User: The target is a VOC domain-containing protein from Marinomonas.

Target sequence: MIKRFDGMVLTVSDVVRSQAFYKTVFNMEPITEGSCKGVRFEEQTIWLQSIGEELRHHALEGASHIVLLTILPPETLSEHFQSLQVELLEPPKDQGTFVMFLMHDLDRNLIAVKSLKQDD

Starting minibinder: GKKMSKKSRKKLAKAAKKLLKKAKKLAKAKEDGDKEKAKEIHKEAFSDADDIAKAYEKAAGKPNNAAMILLFRMVVAKPKDQEKILDKFLKYLQ

Backbone model:
Amino acid sequence: MIKRFDGMVLTVSDVVRSQAFYKTVFNMEPITEGSCKGVRFEEQTIWLQSIGEELRHHALEGASHIVLLTILPPETLSEHFQSLQVELLEPPKDQGTFVMFLMHDLDRNLIAVKSLKQDD
Amino acid sequence: GKKMSKKSRKKLAKAAKKLLKKAKKLAKAKEDGDKEKAKEIHKEAFSDADDIAKAYEKAAGKPNNAAMILLFRMVVAKPKDQEKILDKFLKYLQ
Repeated sequence: MIKRFDGMVLTVSDVVRSQAFYKTVFNMEPITEGSCKGVRFEEQTIWLQSIGEELRHHALEGASHIVLLTILPPETLSEHFQSLQVELLEPPKDQGTFVMFLMHDLDRNLIAVKSLKQDD
Repeated sequence: GKKMSKKSRKKLAKAAKKLLKKAKKLAKAKEDGDKEKAKEIHKEAFSDADDIAKAYEKAAGKPNNAAMILLFRMVVAKPKDQEKILDKFLKYLQ
């Protein structure tokens, strides 16, 4: 029946600035389909919706918690965030098979990035 | 190695060598202390690495994380290691 997670809707203060953030930090591709704007990666979409343009819901700033998985080893990911001057909320946490990186987006939505430790 | 067309192998090798040149420019910007230039080159280089990684997967017909990771590692590597990382990536094209 259900194949995979296809996408989600994220409420943000500025759709275009959020597209740029997700493109810059995560290399997610900005998309526009009709009146809808978002970012796309690996056949998944984060649709971006402006505060006050929600059809049925009014989300608070920082209401979302996004968990991402990357193939990049922790050292490579750490250097990437450092080079882009991305502020981590805490030092990366070693959780056994992965290292977890915590940050905010532009609207204080929580982003957890799981970086799998490379064998050998 | 995985079977790729000869045309795809040449295109990917050219792109990876171009990425190495950009990674060397990034290392120079860091050495010069030009933080804003380094940030812009890093952003472009990581985007280029991801484009090459996607092109590799399409040409190979399947993902190869070990090969794809090398492209990103080349961008952030110390200058002394960058060409060795490129050589490892080129072996995956054979």

Model: All structures and binding effects here are predictions from computer-modelled interfaces, not measurements.

User: Is binding to the target enhanced by the K30Y candidate?

Model: No, predicted binding is diminished. Lys30, on the binder's first helix, only grazes the target's Glu79 and Ser83, yet with tyrosine the binder cannot be placed reliably. A flexible positive side chain may suit the neighbourhood of acidic Glu79 better than a ring. The starting design remains the reference, the best so far.

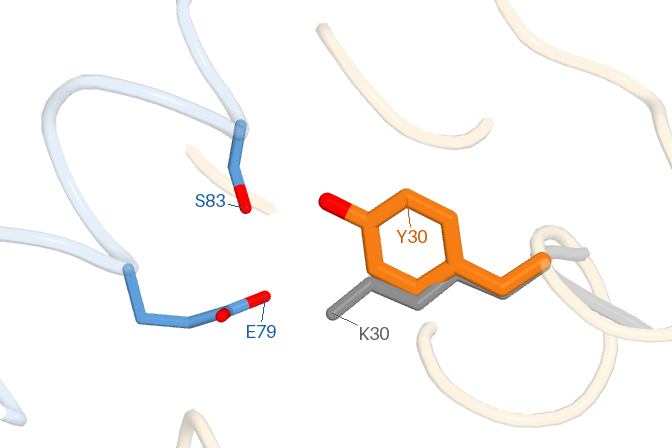
K30Y laid onto the earlier pose near target Glu79 and Ser83, with the old side chain gray, the new one orange and target residues blue. The close-ups each come from a single predicted structure, whose polar contacts are dashed; only those that persist from model to model count as bonds in the text.

User: Would D50Q be a step backward for this binder?

Model: No, a predicted step forward. On helix 2, Asp50 hydrogen-bonds to and rests against target Asn27. Glutamine keeps the packing without that bond, while binder Val76 gains contact with target Thr76. A longer, neutral side chain may fit this target loop more comfortably. D50Q joins the reference.

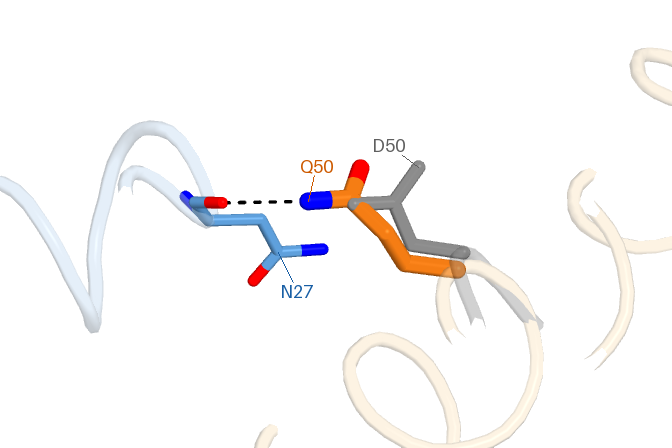
D50Q beside target Asn27.

User: Does binding get worse or better with E36D?

Model: Most likely neither, by the predictions. Binder Glu36, on helix 2, just brushes target Gln85, and the shorter aspartate has no lasting contact, so there seems little to lose. The reference keeps Glu36.

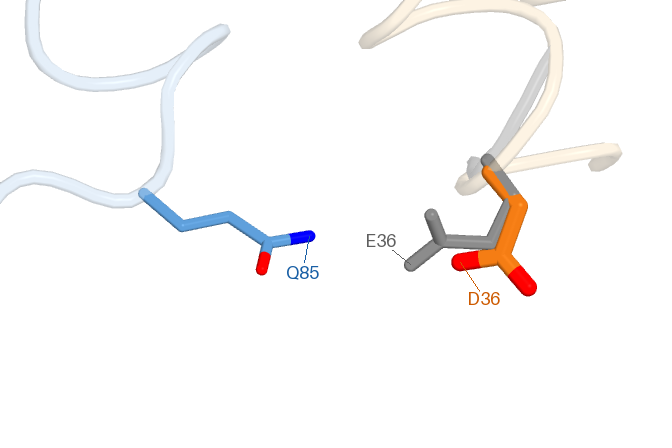
E36D near target Gln85.

User: Does N65E bring about stronger binding than that of the reference?

Model: Yes, stronger binding is predicted. Both asparagine and glutamate lie against target Ile71 from this spot on helix 3, so the contacts do not explain the gain. The mutation is carried forward.

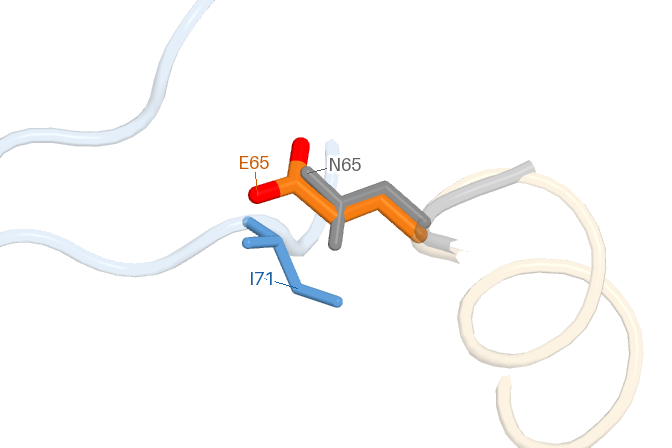
N65E next to target Ile71.

User: Is binding enhanced by the F72K candidate?

Model: No, it is predicted to be greatly diminished. Binder Phe72, on helix 3, sits against the target's Leu72, and with lysine no dependable binding arrangement emerges. The likely cause is putting a charge where an aromatic ring covers a hydrophobic side chain. Phe72 stays.

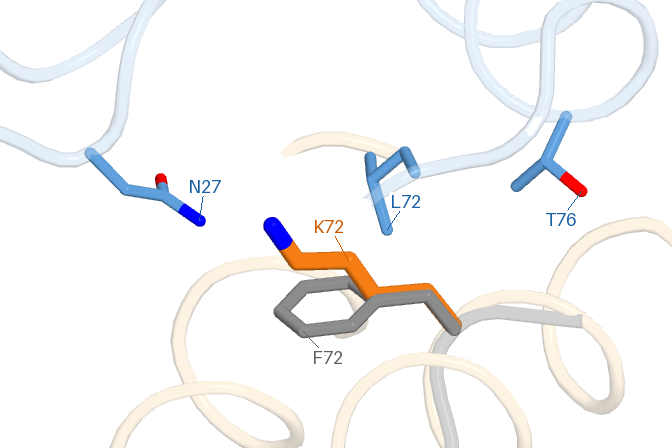
F72K laid onto the earlier pose, with target Asn27, Leu72 and Thr76.

User: Would H42L be a step backward?

Model: Yes, modelled binding worsens sharply. His42, on binder helix 2, hydrogen-bonds to target His80 and nestles among His80, Ser83 and Leu84. With leucine, the binder's placement becomes uncertain. Leucine is hydrophobic but offers neither a flat ring nor a side-chain hydrogen bond, and this site probably needs one or both. His42 is retained.

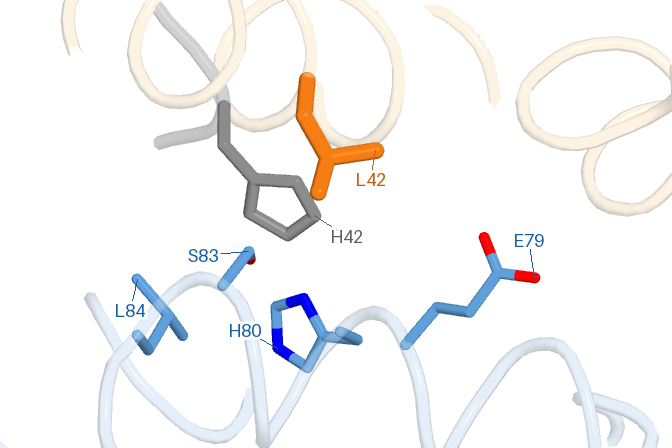
H42L with target Glu79, His80, Ser83 and Leu84.

User: Can you tell me whether binding gets worse or better with R73H?

Model: Worse, according to the prediction. Arg73, on binder helix 3, lightly touches target Thr76 and Gln118, while histidine keeps only the touch on Thr76. Such faint contacts explain little, though a short, rigid ring may adapt less easily than arginine. The reference is unchanged.

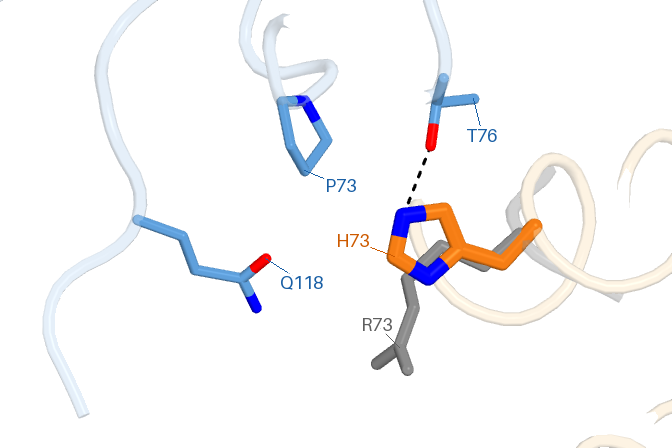
R73H near target Pro73, Thr76 and Gln118.

User: Does R73Y give stronger binding than the reference?

Model: No, computed binding weakens greatly. Like histidine, tyrosine merely skims target Thr76, so the contacts do not account for the size of the drop. The two candidates together suggest that rings suit this position poorly, the larger one especially. Arg73 remains.

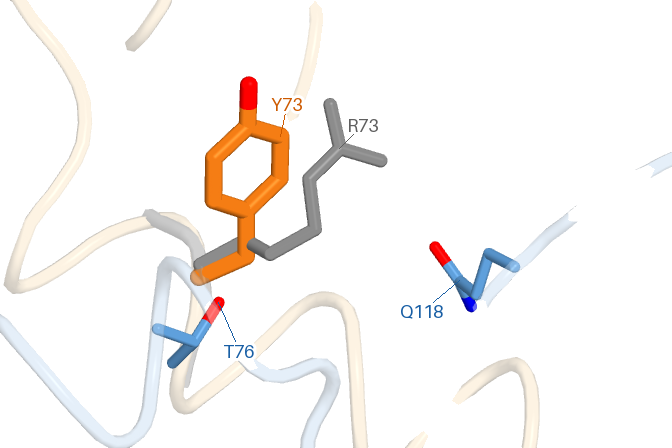
R73Y near target Thr76 and Gln118.

User: Does the K43I mutation enhance binding?

Model: Yes, predicted binding is enhanced. In the reference, Lys43 on helix 2 leans on target Thr24 and Leu84, and isoleucine keeps both partners. A compact hydrophobic side chain plausibly matches the threonine's methyl group and the leucine better, without bringing a charge along. K43I enters the reference.

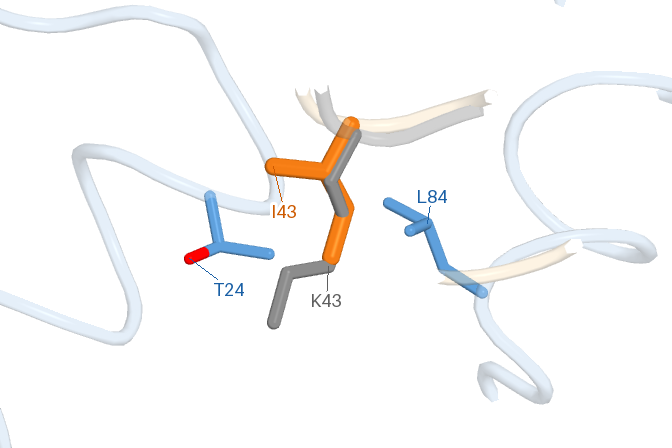
K43I with target Thr24 and Leu84.

User: Would F46Q set this binder back?

Model: Yes, predicted binding worsens severely. Phe46, on binder helix 2, lies against target His80 and hydrogen-bonds through its backbone to target Asn27. Glutamine instead bonds to His80 and the backbone of target Thr24.

Elsewhere, binder Lys30 gains packing and binder His42 a hydrogen bond with target Ser83, and the backbone of binder Lys35 bonds to target Gln85. However, binder Ile43 leaves target Leu84, and binder Gln50 loses a bond it makes to the Asn27 backbone in the current reference. The new polar contacts apparently cannot replace the ring's packing, so Phe46 stays.

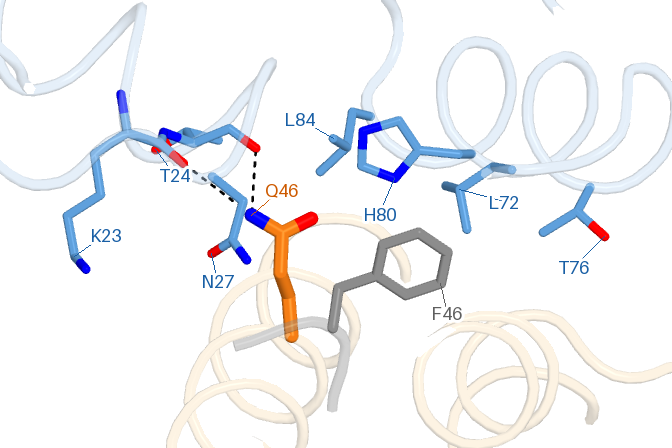
F46Q among target residues including Thr24, Asn27, Leu72 and His80.

User: Is binding worse or better with Q50T?

Model: Worse, the prediction indicates. Binder Gln50 rests against target Asn27 and bonds to its backbone. Threonine still hydrogen-bonds to Asn27 but gives up the packing, and the backbone bond from binder Phe46 to Asn27 disappears. Since aspartate is also short and also fares worse than glutamine, reach may be what matters. Gln50 is kept.

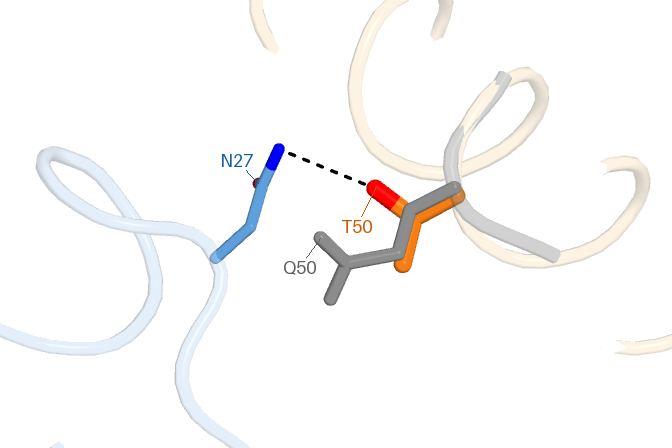
Q50T beside target Asn27.

User: Does R73E bring about stronger binding than that of the reference?

Model: No; predicted binding roughly matches it. Binder Arg73 now only brushes target Thr76, and glutamate makes glancing contact with target Pro73, Thr76 and Gln118. Charge reversal is tolerated where rings are not, which suggests that a flexible polar side chain matters more than the sign of its charge. The reference keeps arginine.

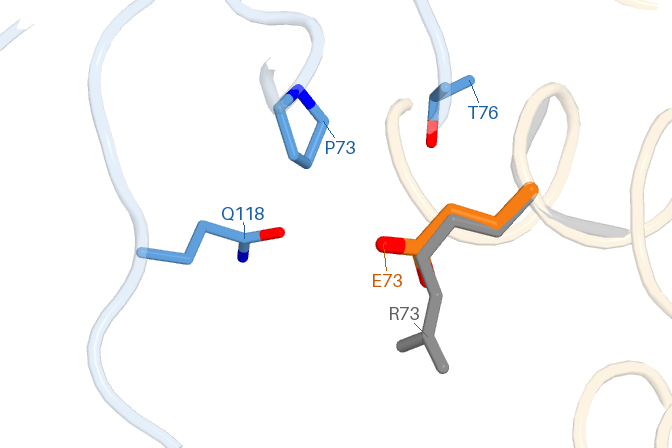
R73E near target Pro73, Thr76 and Gln118.

User: Is binding enhanced by the K39E candidate?

Model: No, it is diminished in the prediction. Lys39, on binder helix 2, lies against target Leu84, whereas glutamate only grazes target Ser83, Leu84 and Gln85. Lysine's longer hydrocarbon stem probably provides packing that glutamate cannot. Lys39 stays.

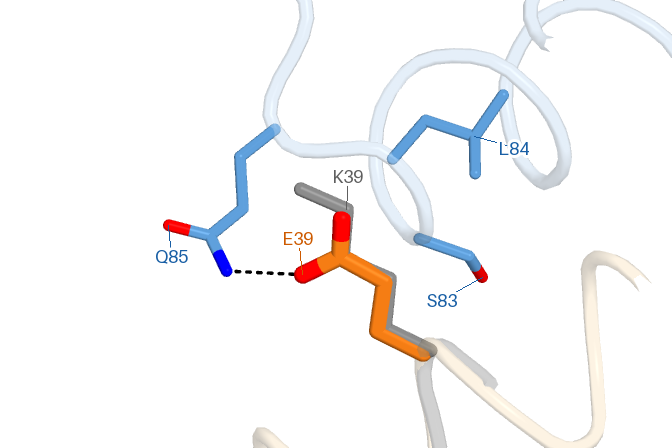
K39E with target Ser83, Leu84 and Gln85.

User: Would I43H be a step backward?

Model: Yes, a large one for modelled binding. Binder Ile43 spans target Thr24 and Leu84, but histidine holds only Thr24. Isoleucine and lysine can each reach both with aliphatic carbons, so a flat, polar ring seems a poor match for this patch. Ile43 remains.

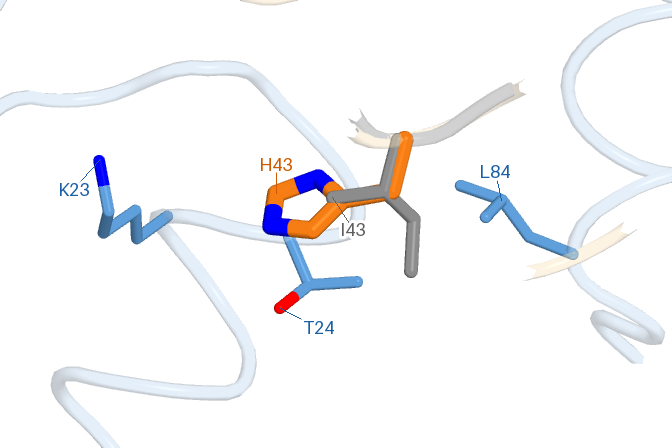
I43H with target Lys23, Thr24 and Leu84.

User: Does binding get worse or better with F46V?

Model: It is expected to be far worse. Valine touches target His80 and Asn27, but the hydrogen bonds to Asn27 from the backbone of binder residue 46 and from binder Gln50 are both gone. With polar glutamine and small, hydrophobic valine each faring badly, the site appears to need phenylalanine's size or aromatic shape. The mutation is dropped.

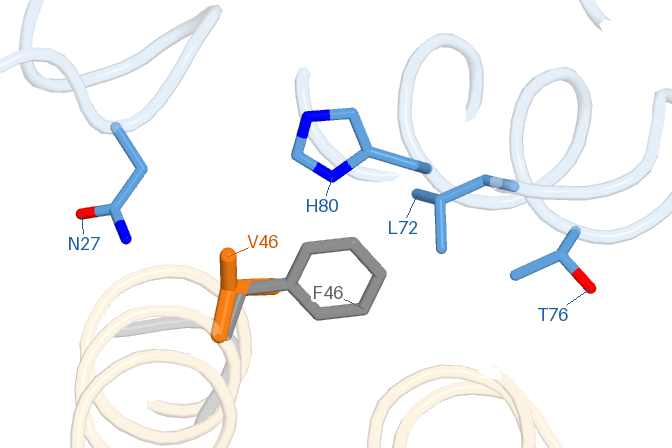
F46V among target Asn27, Leu72, Thr76 and His80.

User: Does E36A yield stronger binding than the reference?

Model: No; computed binding is about level. Alanine loses the faint contact between binder Glu36 and target Gln85, as aspartate does, again at no clear cost. The reference stands.

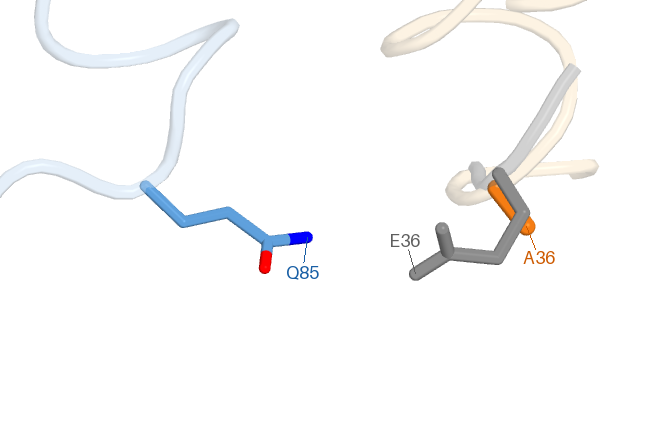
E36A near target Gln85.

User: Is binding to the target enhanced by L26V?

Model: Yes, the prediction has it enhanced. Neither leucine nor valine at this helix 1 position keeps contact with the target. Elsewhere, though, binder Lys30 gains a hydrogen bond to target Ser83, binder Glu36 gains one to target Gln85, and binder Arg73 settles against target Thr76. The smaller side chain may act indirectly, by adjusting how the binder's helices sit together. This candidate becomes the reference.

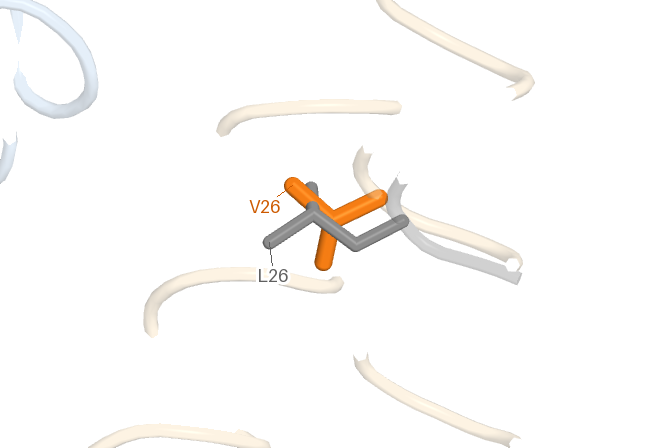
L26V, with no target residue close enough to be drawn.

User: Would E36Q be a step backward for this binder?

Model: No, the prediction is more like standing still. Binder Glu36 now hydrogen-bonds to target Gln85, and glutamine makes no persistent contact, so even that bond seems to contribute little. Glu36 stays.

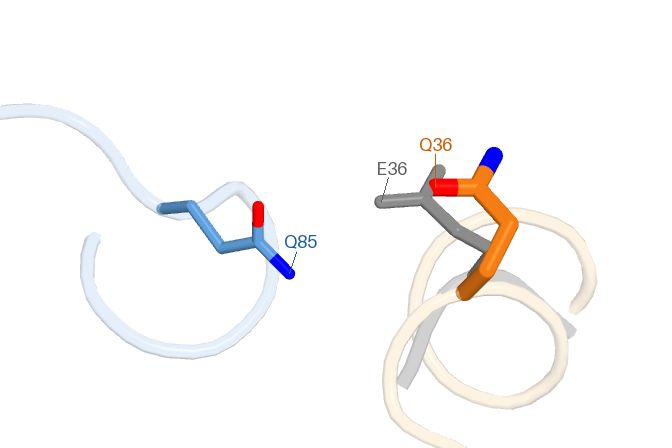
E36Q near target Gln85.

User: Which design is best overall, and what does this target want from a binder?

Model: The best carries L26V, K43I, D50Q and N65E. It is predicted to bind far better than the starting design, with a confidently modelled interface.

Final sequence: GKKMSKKSRKKLAKAAKKLLKKAKKVAKAKEDGDKEKAKEIHIEAFSDAQDIAKAYEKAAGKPNEAAMILLFRMVVAKPKDQEKILDKFLKYLQ

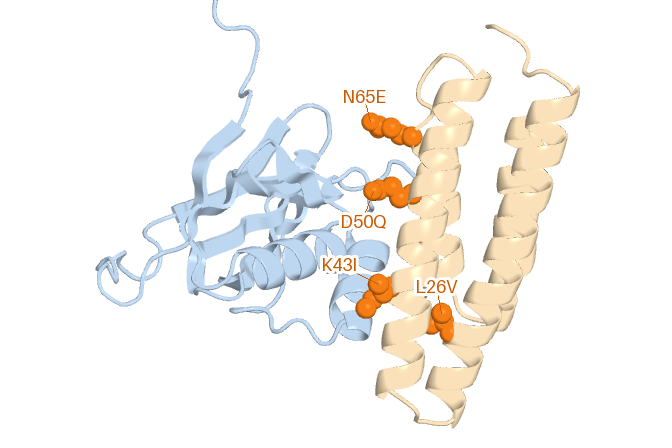
The whole final complex, with the target pale blue, the binder pale orange and the side chains that differ from the start as orange spheres.

The predictions favor an interface carried by binder helices 2 and 3. At its centre they call for aromatic Phe46 against target Leu72 and His80, Phe72 against target Leu72, a hydrogen-bonding His42 at target His80, and aliphatic Ile43 across target Thr24 and Leu84. Binder Met68, Ile69 and Val76 add packing along the target stretch from Ile71 to Glu79, though no mutation tests them.

Around that centre, they favor the reach of binder Gln50 toward target Asn27, and long lysines at binder positions 30 and 39, beside target Ser83 and Leu84 respectively. Binder Glu65 is preferred for reasons the contacts leave open, and Val26 seems to help indirectly. Binder position 73 accepts flexible arginine or glutamate, while position 36 tolerates every substitution tried.

On the binder, the predictions argue against rings at 30, 43 and 73, shorter side chains at 39 and 50, leucine at 42, lysine at 72, and giving up the ring at 46, even in exchange for extra hydrogen bonds.